# A nanobody against holo-[acyl-carrier-protein] synthase

The starting design is a 125-residue nanobody that rests against a largely helical surface of holo-[acyl-carrier-protein] synthase, using its three complementarity-determining loops (CDRs) and part of its framework. All structures here are computed models, and all outcomes are predictions drawn from them, not measurements.

Target sequence: MIVGIGTDVCDVRRIRETWARRGERFAERVLGPSELRVFHARRARVEARGLSYLATRFSAKEAFSKAIGLGMHMPMAWRACEILNLPGGQPVLRLHGALAAWFDARGLVGHVSVSDETDYATSFVVVETRDPALRDHGPSRPDPAPPDPA

Starting nanobody: QVQLVESGGGLVQTGGSLRLSCAASGRTDDIDAIGWFRQAPGKEREFVSSIMYLFDSTFYANSVKGRFTISRDNAKNTVYLQMNSLKAEDTAVYYCAATVYDPDDPSPDRVKTYWGQGTQVTVSS

Numbering runs sequentially along each chain and follows no antibody scheme. In CDR1, Asp30 and Ile31 make backbone hydrogen bonds to target Arg29, while Asp32 forms a salt bridge with it. CDR2 sets Met52, Leu54 and Phe55 against a hydrophobic patch that includes target Phe26, Phe58 and Trp78. CDR3 reaches target Arg29, Ala77 and Arg79, and the framework leans on target Leu70, His73 and Met74.

Each step mutates the template, meaning the best design so far.

## Around target Arg29 and the hydrophobic patch

Step 1 puts phenylalanine in place of Asp32 and histidine in place of Phe59, and is predicted to be strongly deleterious. The variant has no reliable pose. It gives up the carboxylate that pairs with target Arg29 and makes the ring against target Lys66 and Gly71 more polar; either change could be responsible.

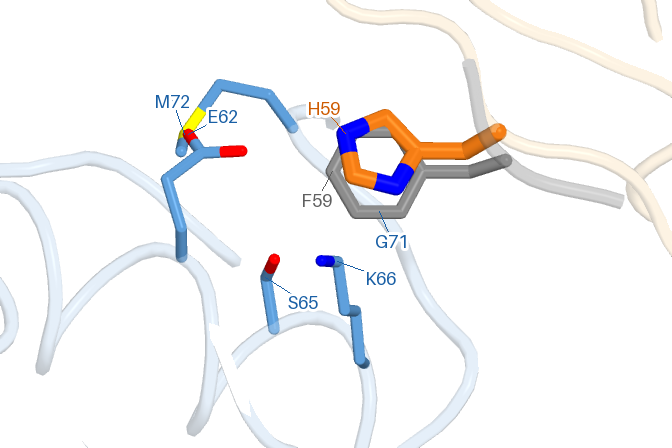
Histidine (new, orange) in place of Phe59 (old, gray), with target residues in blue, including Glu62, Lys66 and Gly71. These views use one predicted model apiece and draw its polar contacts as dashes; the text goes by what most predictions agree on, which may be fewer bonds.

In step 2, glutamate in place of Tyr101 gives a much poorer predicted binder. The tyrosine lies against target Arg29. Although glutamate could in principle pair with arginine, no dependable pose emerges, suggesting that a broad ring serves better here than an opposite charge.

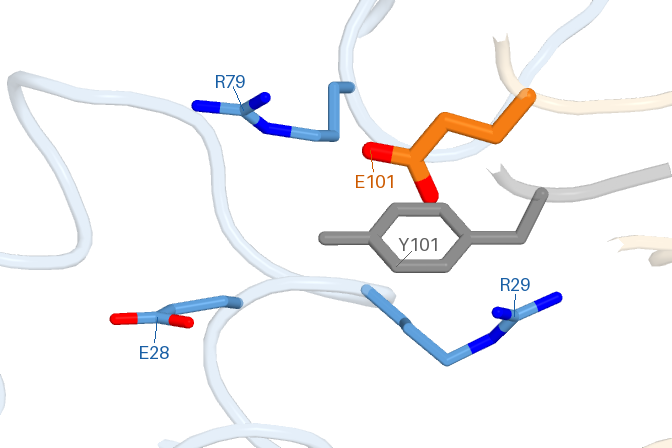
Glutamate in place of Tyr101, near target Glu28, Arg29 and Arg79.

Step 3 combines asparagine in place of Asp29, isoleucine in place of Leu54 and tyrosine in place of Phe55, and is computed to be highly unfavorable. Binder Asp29 only grazes target Arg29, whereas Leu54 meets target Phe26 and Phe58, and Phe55 meets target Arg14, Ile15 and Phe58. Altered branching and an added hydroxyl may spoil this fit, but the variant's placement is uncertain.

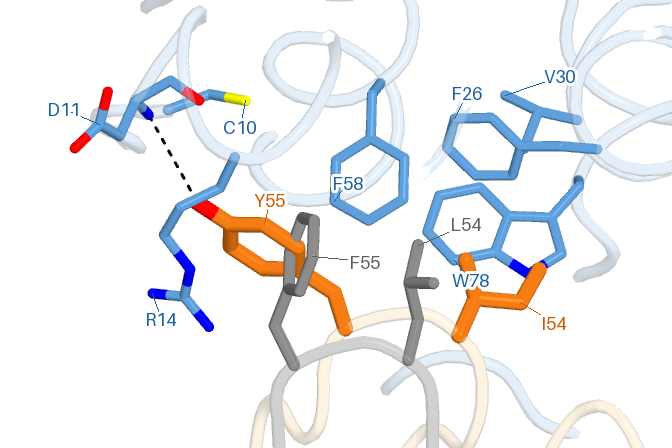
Tyrosine in place of Phe55 and isoleucine in place of Leu54, with target Arg14, Phe26, Phe58 and Trp78.

Leucine in place of Pro103, step 4, is far inferior by the score. The proline only brushes target Arg25, so contacts do not explain the result or the lack of a reliable pose. Its rigid ring may help shape CDR3.

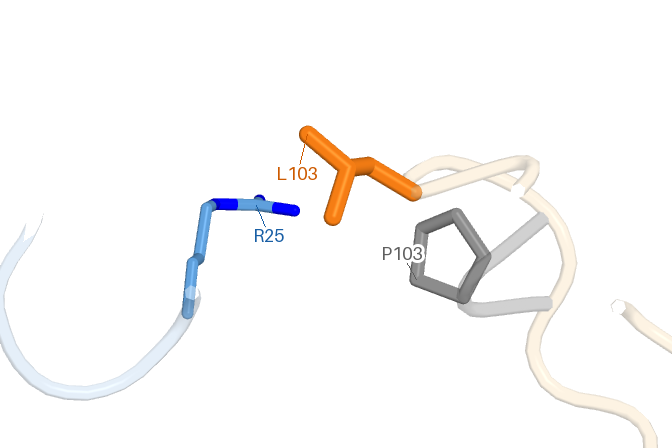
Leucine in place of Pro103, overlaid on the template's pose near target Arg25.

Step 5, with arginine in place of both Ile31 and Ser57, is predicted to be harmful. In the template, the Ile31 backbone bonds to target Arg29, and Ser57 hydrogen-bonds to target Glu62. The variant cannot be placed with confidence; long cationic side chains may crowd these sites or repel nearby basic residues.

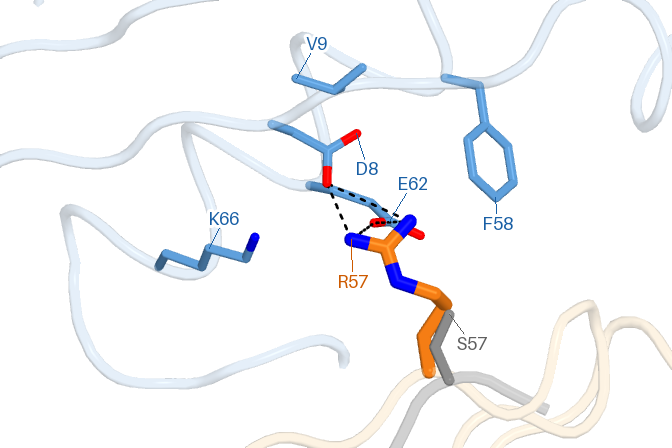
Arginine in place of Ser57, with target Asp8, Phe58, Glu62 and Lys66.

Step 6 places leucine in place of Ile31 and glycine in place of Asp32, yielding a poorer predicted binder. Both original residues engage target Arg29, and no trustworthy pose remains. Glycine cannot keep the salt bridge and may loosen CDR1, though its effect is not isolated.

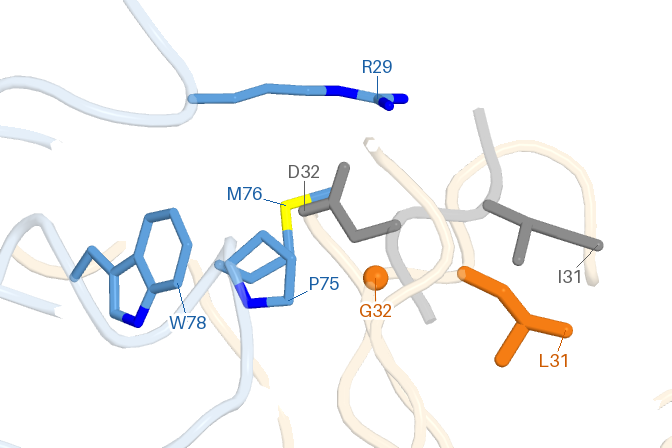
Glycine in place of Asp32 and leucine in place of Ile31, with target Arg29, Pro75, Met76 and Trp78.

Phenylalanine in place of Tyr101 is computed to be unfavorable in step 7. The ring that meets target Arg29 loses only its hydroxyl, yet the pose becomes uncertain. Extra reach or some polarity may therefore matter alongside aromatic character.

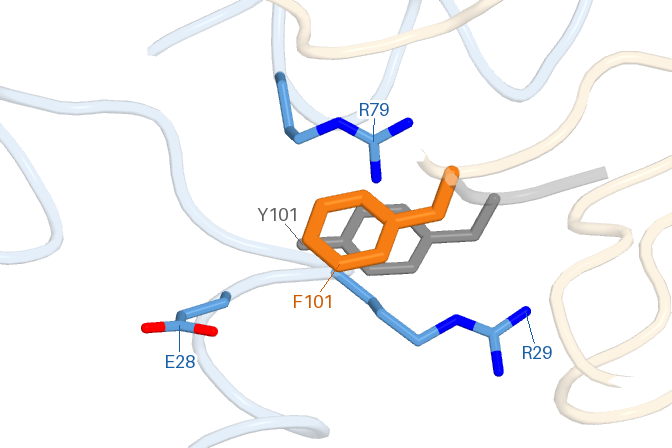
Phenylalanine in place of Tyr101, beside target Glu28, Arg29 and Arg79.

## The target surface from Glu62 to Arg79

Step 8 introduces arginine in place of Ala33 and glutamine in place of Pro108, and is predicted to be beneficial. Ala33 scarcely reaches target Met72, but arginine lies against it and hydrogen-bonds to the target backbone at Met72 and Met76. Gln108 keeps proline's backbone bond to target Arg79, adds hydrogen bonds to that residue's backbone and to target His96, and touches target Pro33. Both longer side chains bring hydrogen-bond donors that their predecessors lack, so either may supply the gain. Both enter the template.

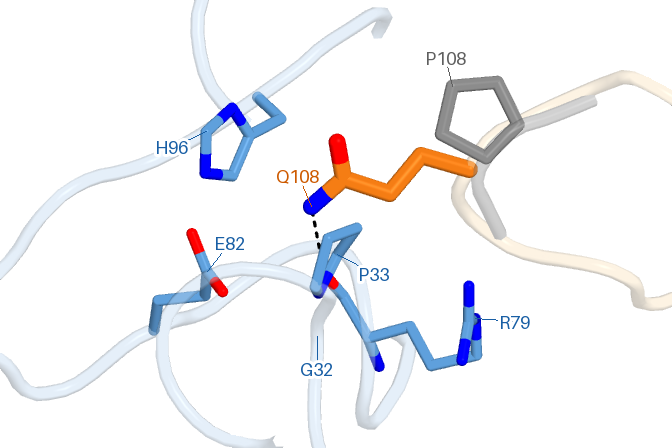
Glutamine in place of Pro108, with target Pro33, Arg79 and His96.

In step 9, tyrosine in place of Arg33 and lysine in place of Tyr101 are predicted to be very harmful. The pair removes the guanidinium group suited to bonding the target backbone and the ring against target Arg29, where lysine may also be repelled. No reliable pose results.

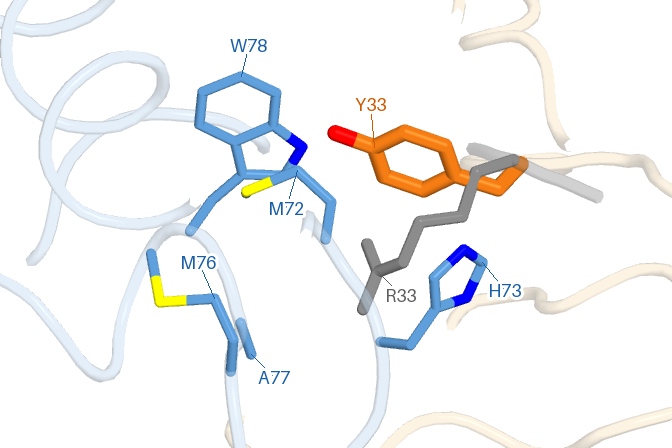
Tyrosine in place of Arg33, near target Met72, Met76 and Trp78.

Step 10, asparagine in place of Phe59, is superior by the score and is carried forward. The ring's contacts with target Lys66, Gly71 and Met72 give way to contact with target Leu70, and the nanobody shifts. Binder Arg33 exchanges its hydrogen bonds to the target backbone for a salt bridge with target Glu62, while Met52 reaches target Phe58 and Val111 reaches target Ala77. The smaller side chain plausibly helps by letting other residues settle differently.

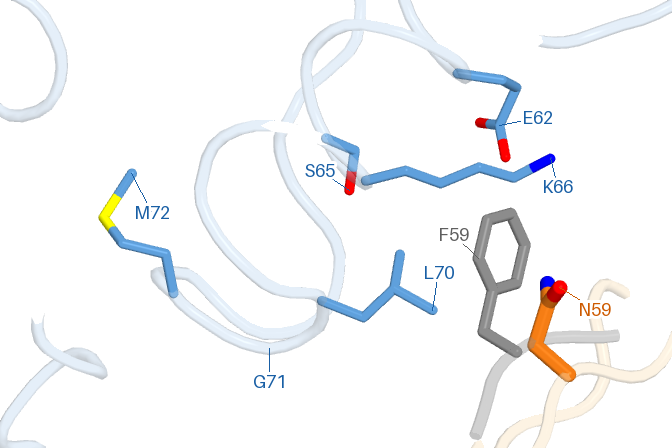
Asparagine in place of Phe59, with target Glu62, Lys66, Leu70 and Gly71.

## CDR2 and the neighboring loops

Glutamate in place of Met52, step 11, is computed to be strongly unfavorable. Methionine rests against target Phe58 and Trp78; in the shifted pose, glutamate sits near the negative charge of target Glu62. Repulsion and lost packing probably account for the penalty in this setting.

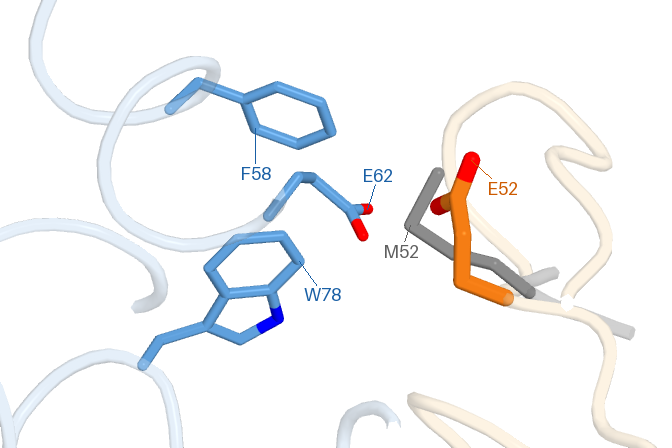
Glutamate in place of Met52, among target Phe58, Glu62 and Trp78.

Step 12 puts tyrosine in place of Phe55, now alone, and gives a poorer predicted binder. The ring still contacts target Arg14, Ile15 and Phe58, but the backbone hydrogen bond to Arg14 disappears. Accommodating the hydroxyl may nudge the backbone out of position.

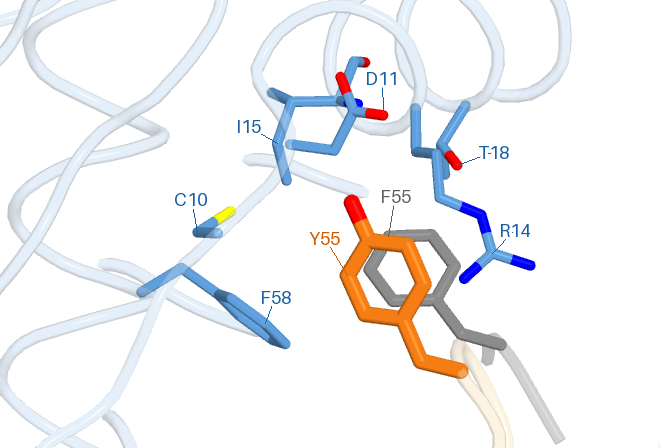
Tyrosine in place of Phe55, with target Arg14, Ile15 and Phe58.

With tryptophan in place of Arg33 and threonine in place of Tyr101, step 13 is far inferior by the score. Tryptophan cannot form the salt bridge to target Glu62, and threonine offers target Arg29 much less surface. Either loss might explain why the variant lacks a dependable pose.

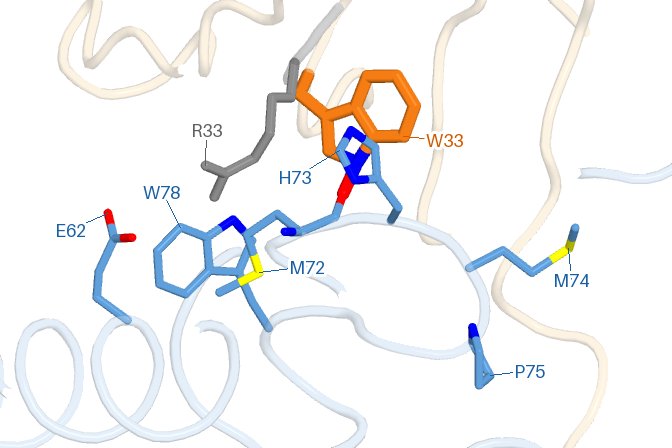
Tryptophan in place of Arg33, near target Glu62, Met72, Pro75 and Trp78.

In step 14, valine in place of Asp30 is predicted to be severely deleterious. The backbone bond to target Arg29 is lost, and valine finds no lasting contact. Binder Leu54 also leaves target Phe58 and touches Arg29. A backbone contact can thus depend on the side chain, perhaps because aspartate attracts the arginine or shapes the loop.

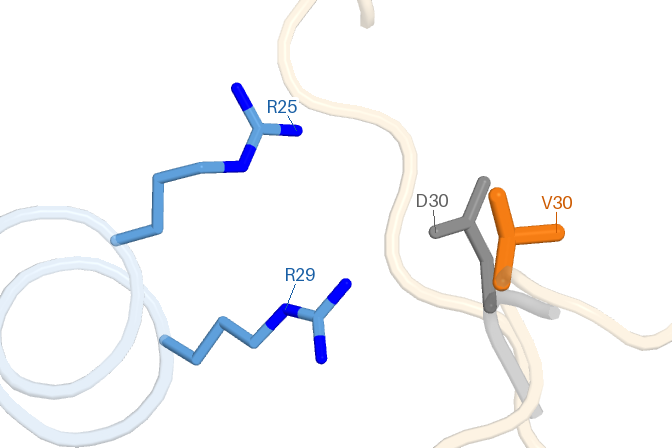
Valine in place of Asp30, beside target Arg25 and Arg29.

Step 15 combines glutamate in place of Met52, phenylalanine in place of Tyr53 and tryptophan in place of Tyr101, and is predicted to be helpful. All three join the template. Where Tyr101 meets only target Arg29, the larger indole spans target Glu28, Arg29 and Arg79. Position 53 makes no consistent contact before or after. The pose shifts, and binder Arg33 regains its bond to the backbone of target Met76.

Glu52, strongly unfavorable alone, now lies against target Phe58 and Trp78 as methionine does, so its effect appears to depend on context. Tryptophan is a plausible source of the gain, but no variant isolates it.

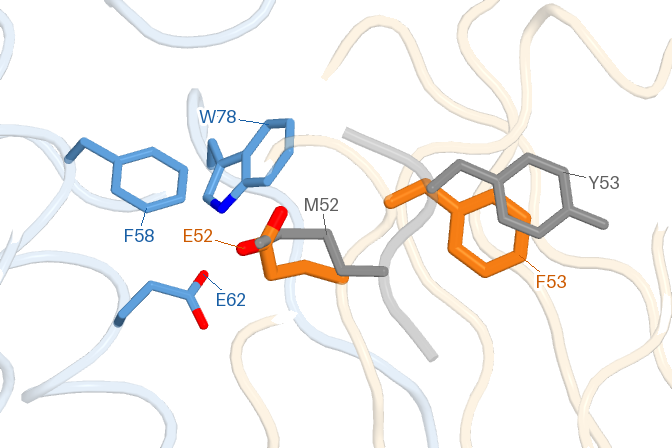
Glutamate in place of Met52 and phenylalanine in place of Tyr53, with target Phe58, Glu62 and Trp78.

Step 16 brings glutamine in place of Arg33, asparagine in place of Leu54 and aspartate in place of Phe55, making a much poorer predicted binder. Its pose is unresolved. The charge that pairs with target Glu62 is gone, and small polar groups probably suit target Phe26, Phe58 and Trp78 less well than hydrophobic ones.

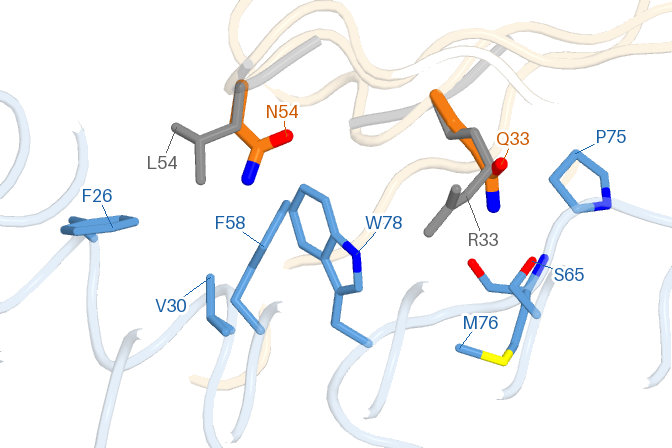
Glutamine in place of Arg33 and asparagine in place of Leu54, overlaid on the template's pose with target Phe26, Phe58, Met76 and Trp78.

Step 17 has methionine in place of Phe55, aspartate in place of Ala97 and asparagine in place of Asp109, and is computed to be highly unfavorable. Met55 keeps the ring's contacts and adds target Phe26, Asn109 stays against target Ala77, and Asp97 trades contact with target Pro75 for a hydrogen bond to target His73. These local changes explain little. The cost may lie in the shifted pose, which breaks the bonds from Asp30 to target Arg29 and from Arg33 to target Met76.

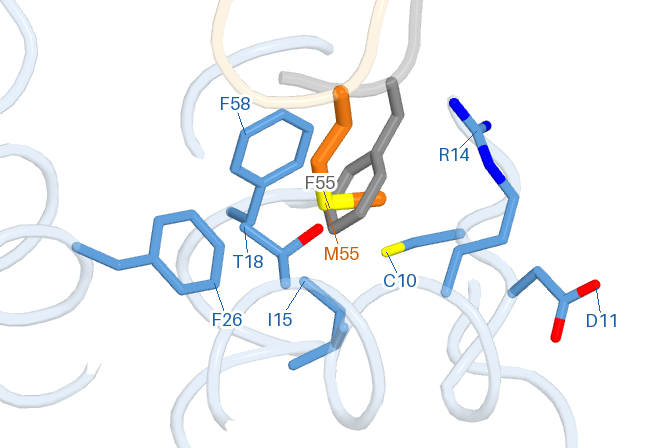
Methionine in place of Phe55, with target Arg14, Ile15, Phe26 and Phe58.

In step 18, proline in place of Arg33 and glycine in place of Leu54 are predicted to be strongly deleterious. Proline cannot reproduce arginine's bonds to target Glu62 and Met76, and glycine has no side chain to cover target Phe26, Phe58 and Trp78. Both may also distort their loops, and no reliable pose is found.

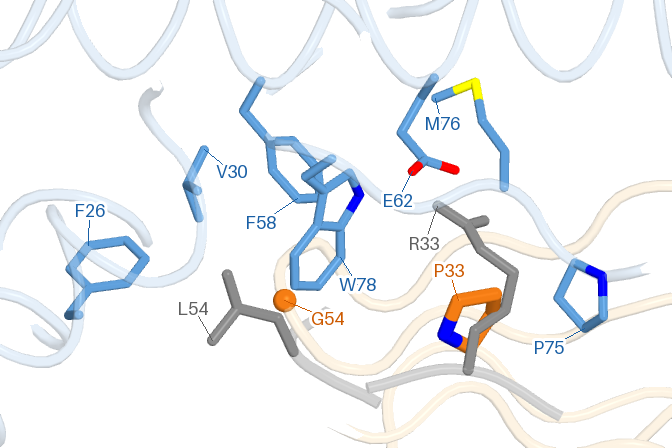
Proline in place of Arg33 and glycine in place of Leu54, overlaid on the template's pose with target Phe26, Phe58, Glu62 and Trp78.

## The whole interface

The best design comes from step 15 and is a far better predicted binder than the start, with a confidently modeled interface. It carries Arg33, Glu52, Phe53, Asn59, Trp101 and Gln108.

Final nanobody: QVQLVESGGGLVQTGGSLRLSCAASGRTDDIDRIGWFRQAPGKEREFVSSIEFLFDSTNYANSVKGRFTISRDNAKNTVYLQMNSLKAEDTAVYYCAATVWDPDDPSQDRVKTYWGQGTQVTVSS

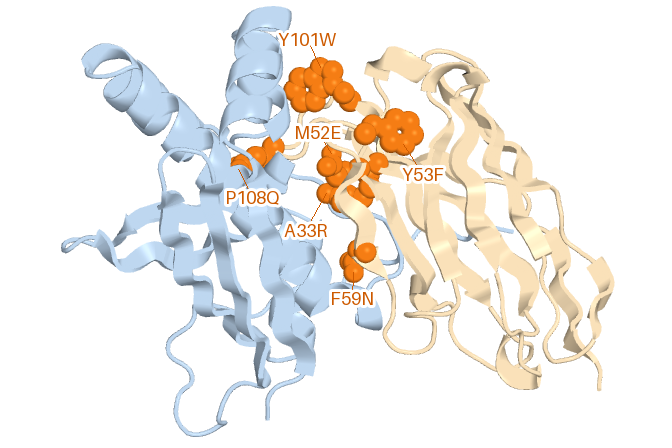
The final complex, with the target pale blue, the binder pale orange and side chains that differ from the start as orange spheres.

The predictions favor a binder that surrounds target Arg29 with aspartates at positions 30 and 32 and a large aromatic residue bearing a polar group at 101. They favor hydrophobic Leu54 and Phe55 on the patch around target Phe58, arginine at 33 to reach target Glu62 and Met76, and glutamine at 108 to bond with target Arg79 and His96, although those last two are gained only as a pair. At 59, asparagine is preferred to phenylalanine.

The models argue against stripping the CDR1 charges at 30, 32 and 33, putting small or polar residues at 54 and 55, shrinking residue 101 or exchanging Pro103 for leucine. Glutamate at 52 is accepted only alongside Phe53 and Trp101, and is disfavored on its own.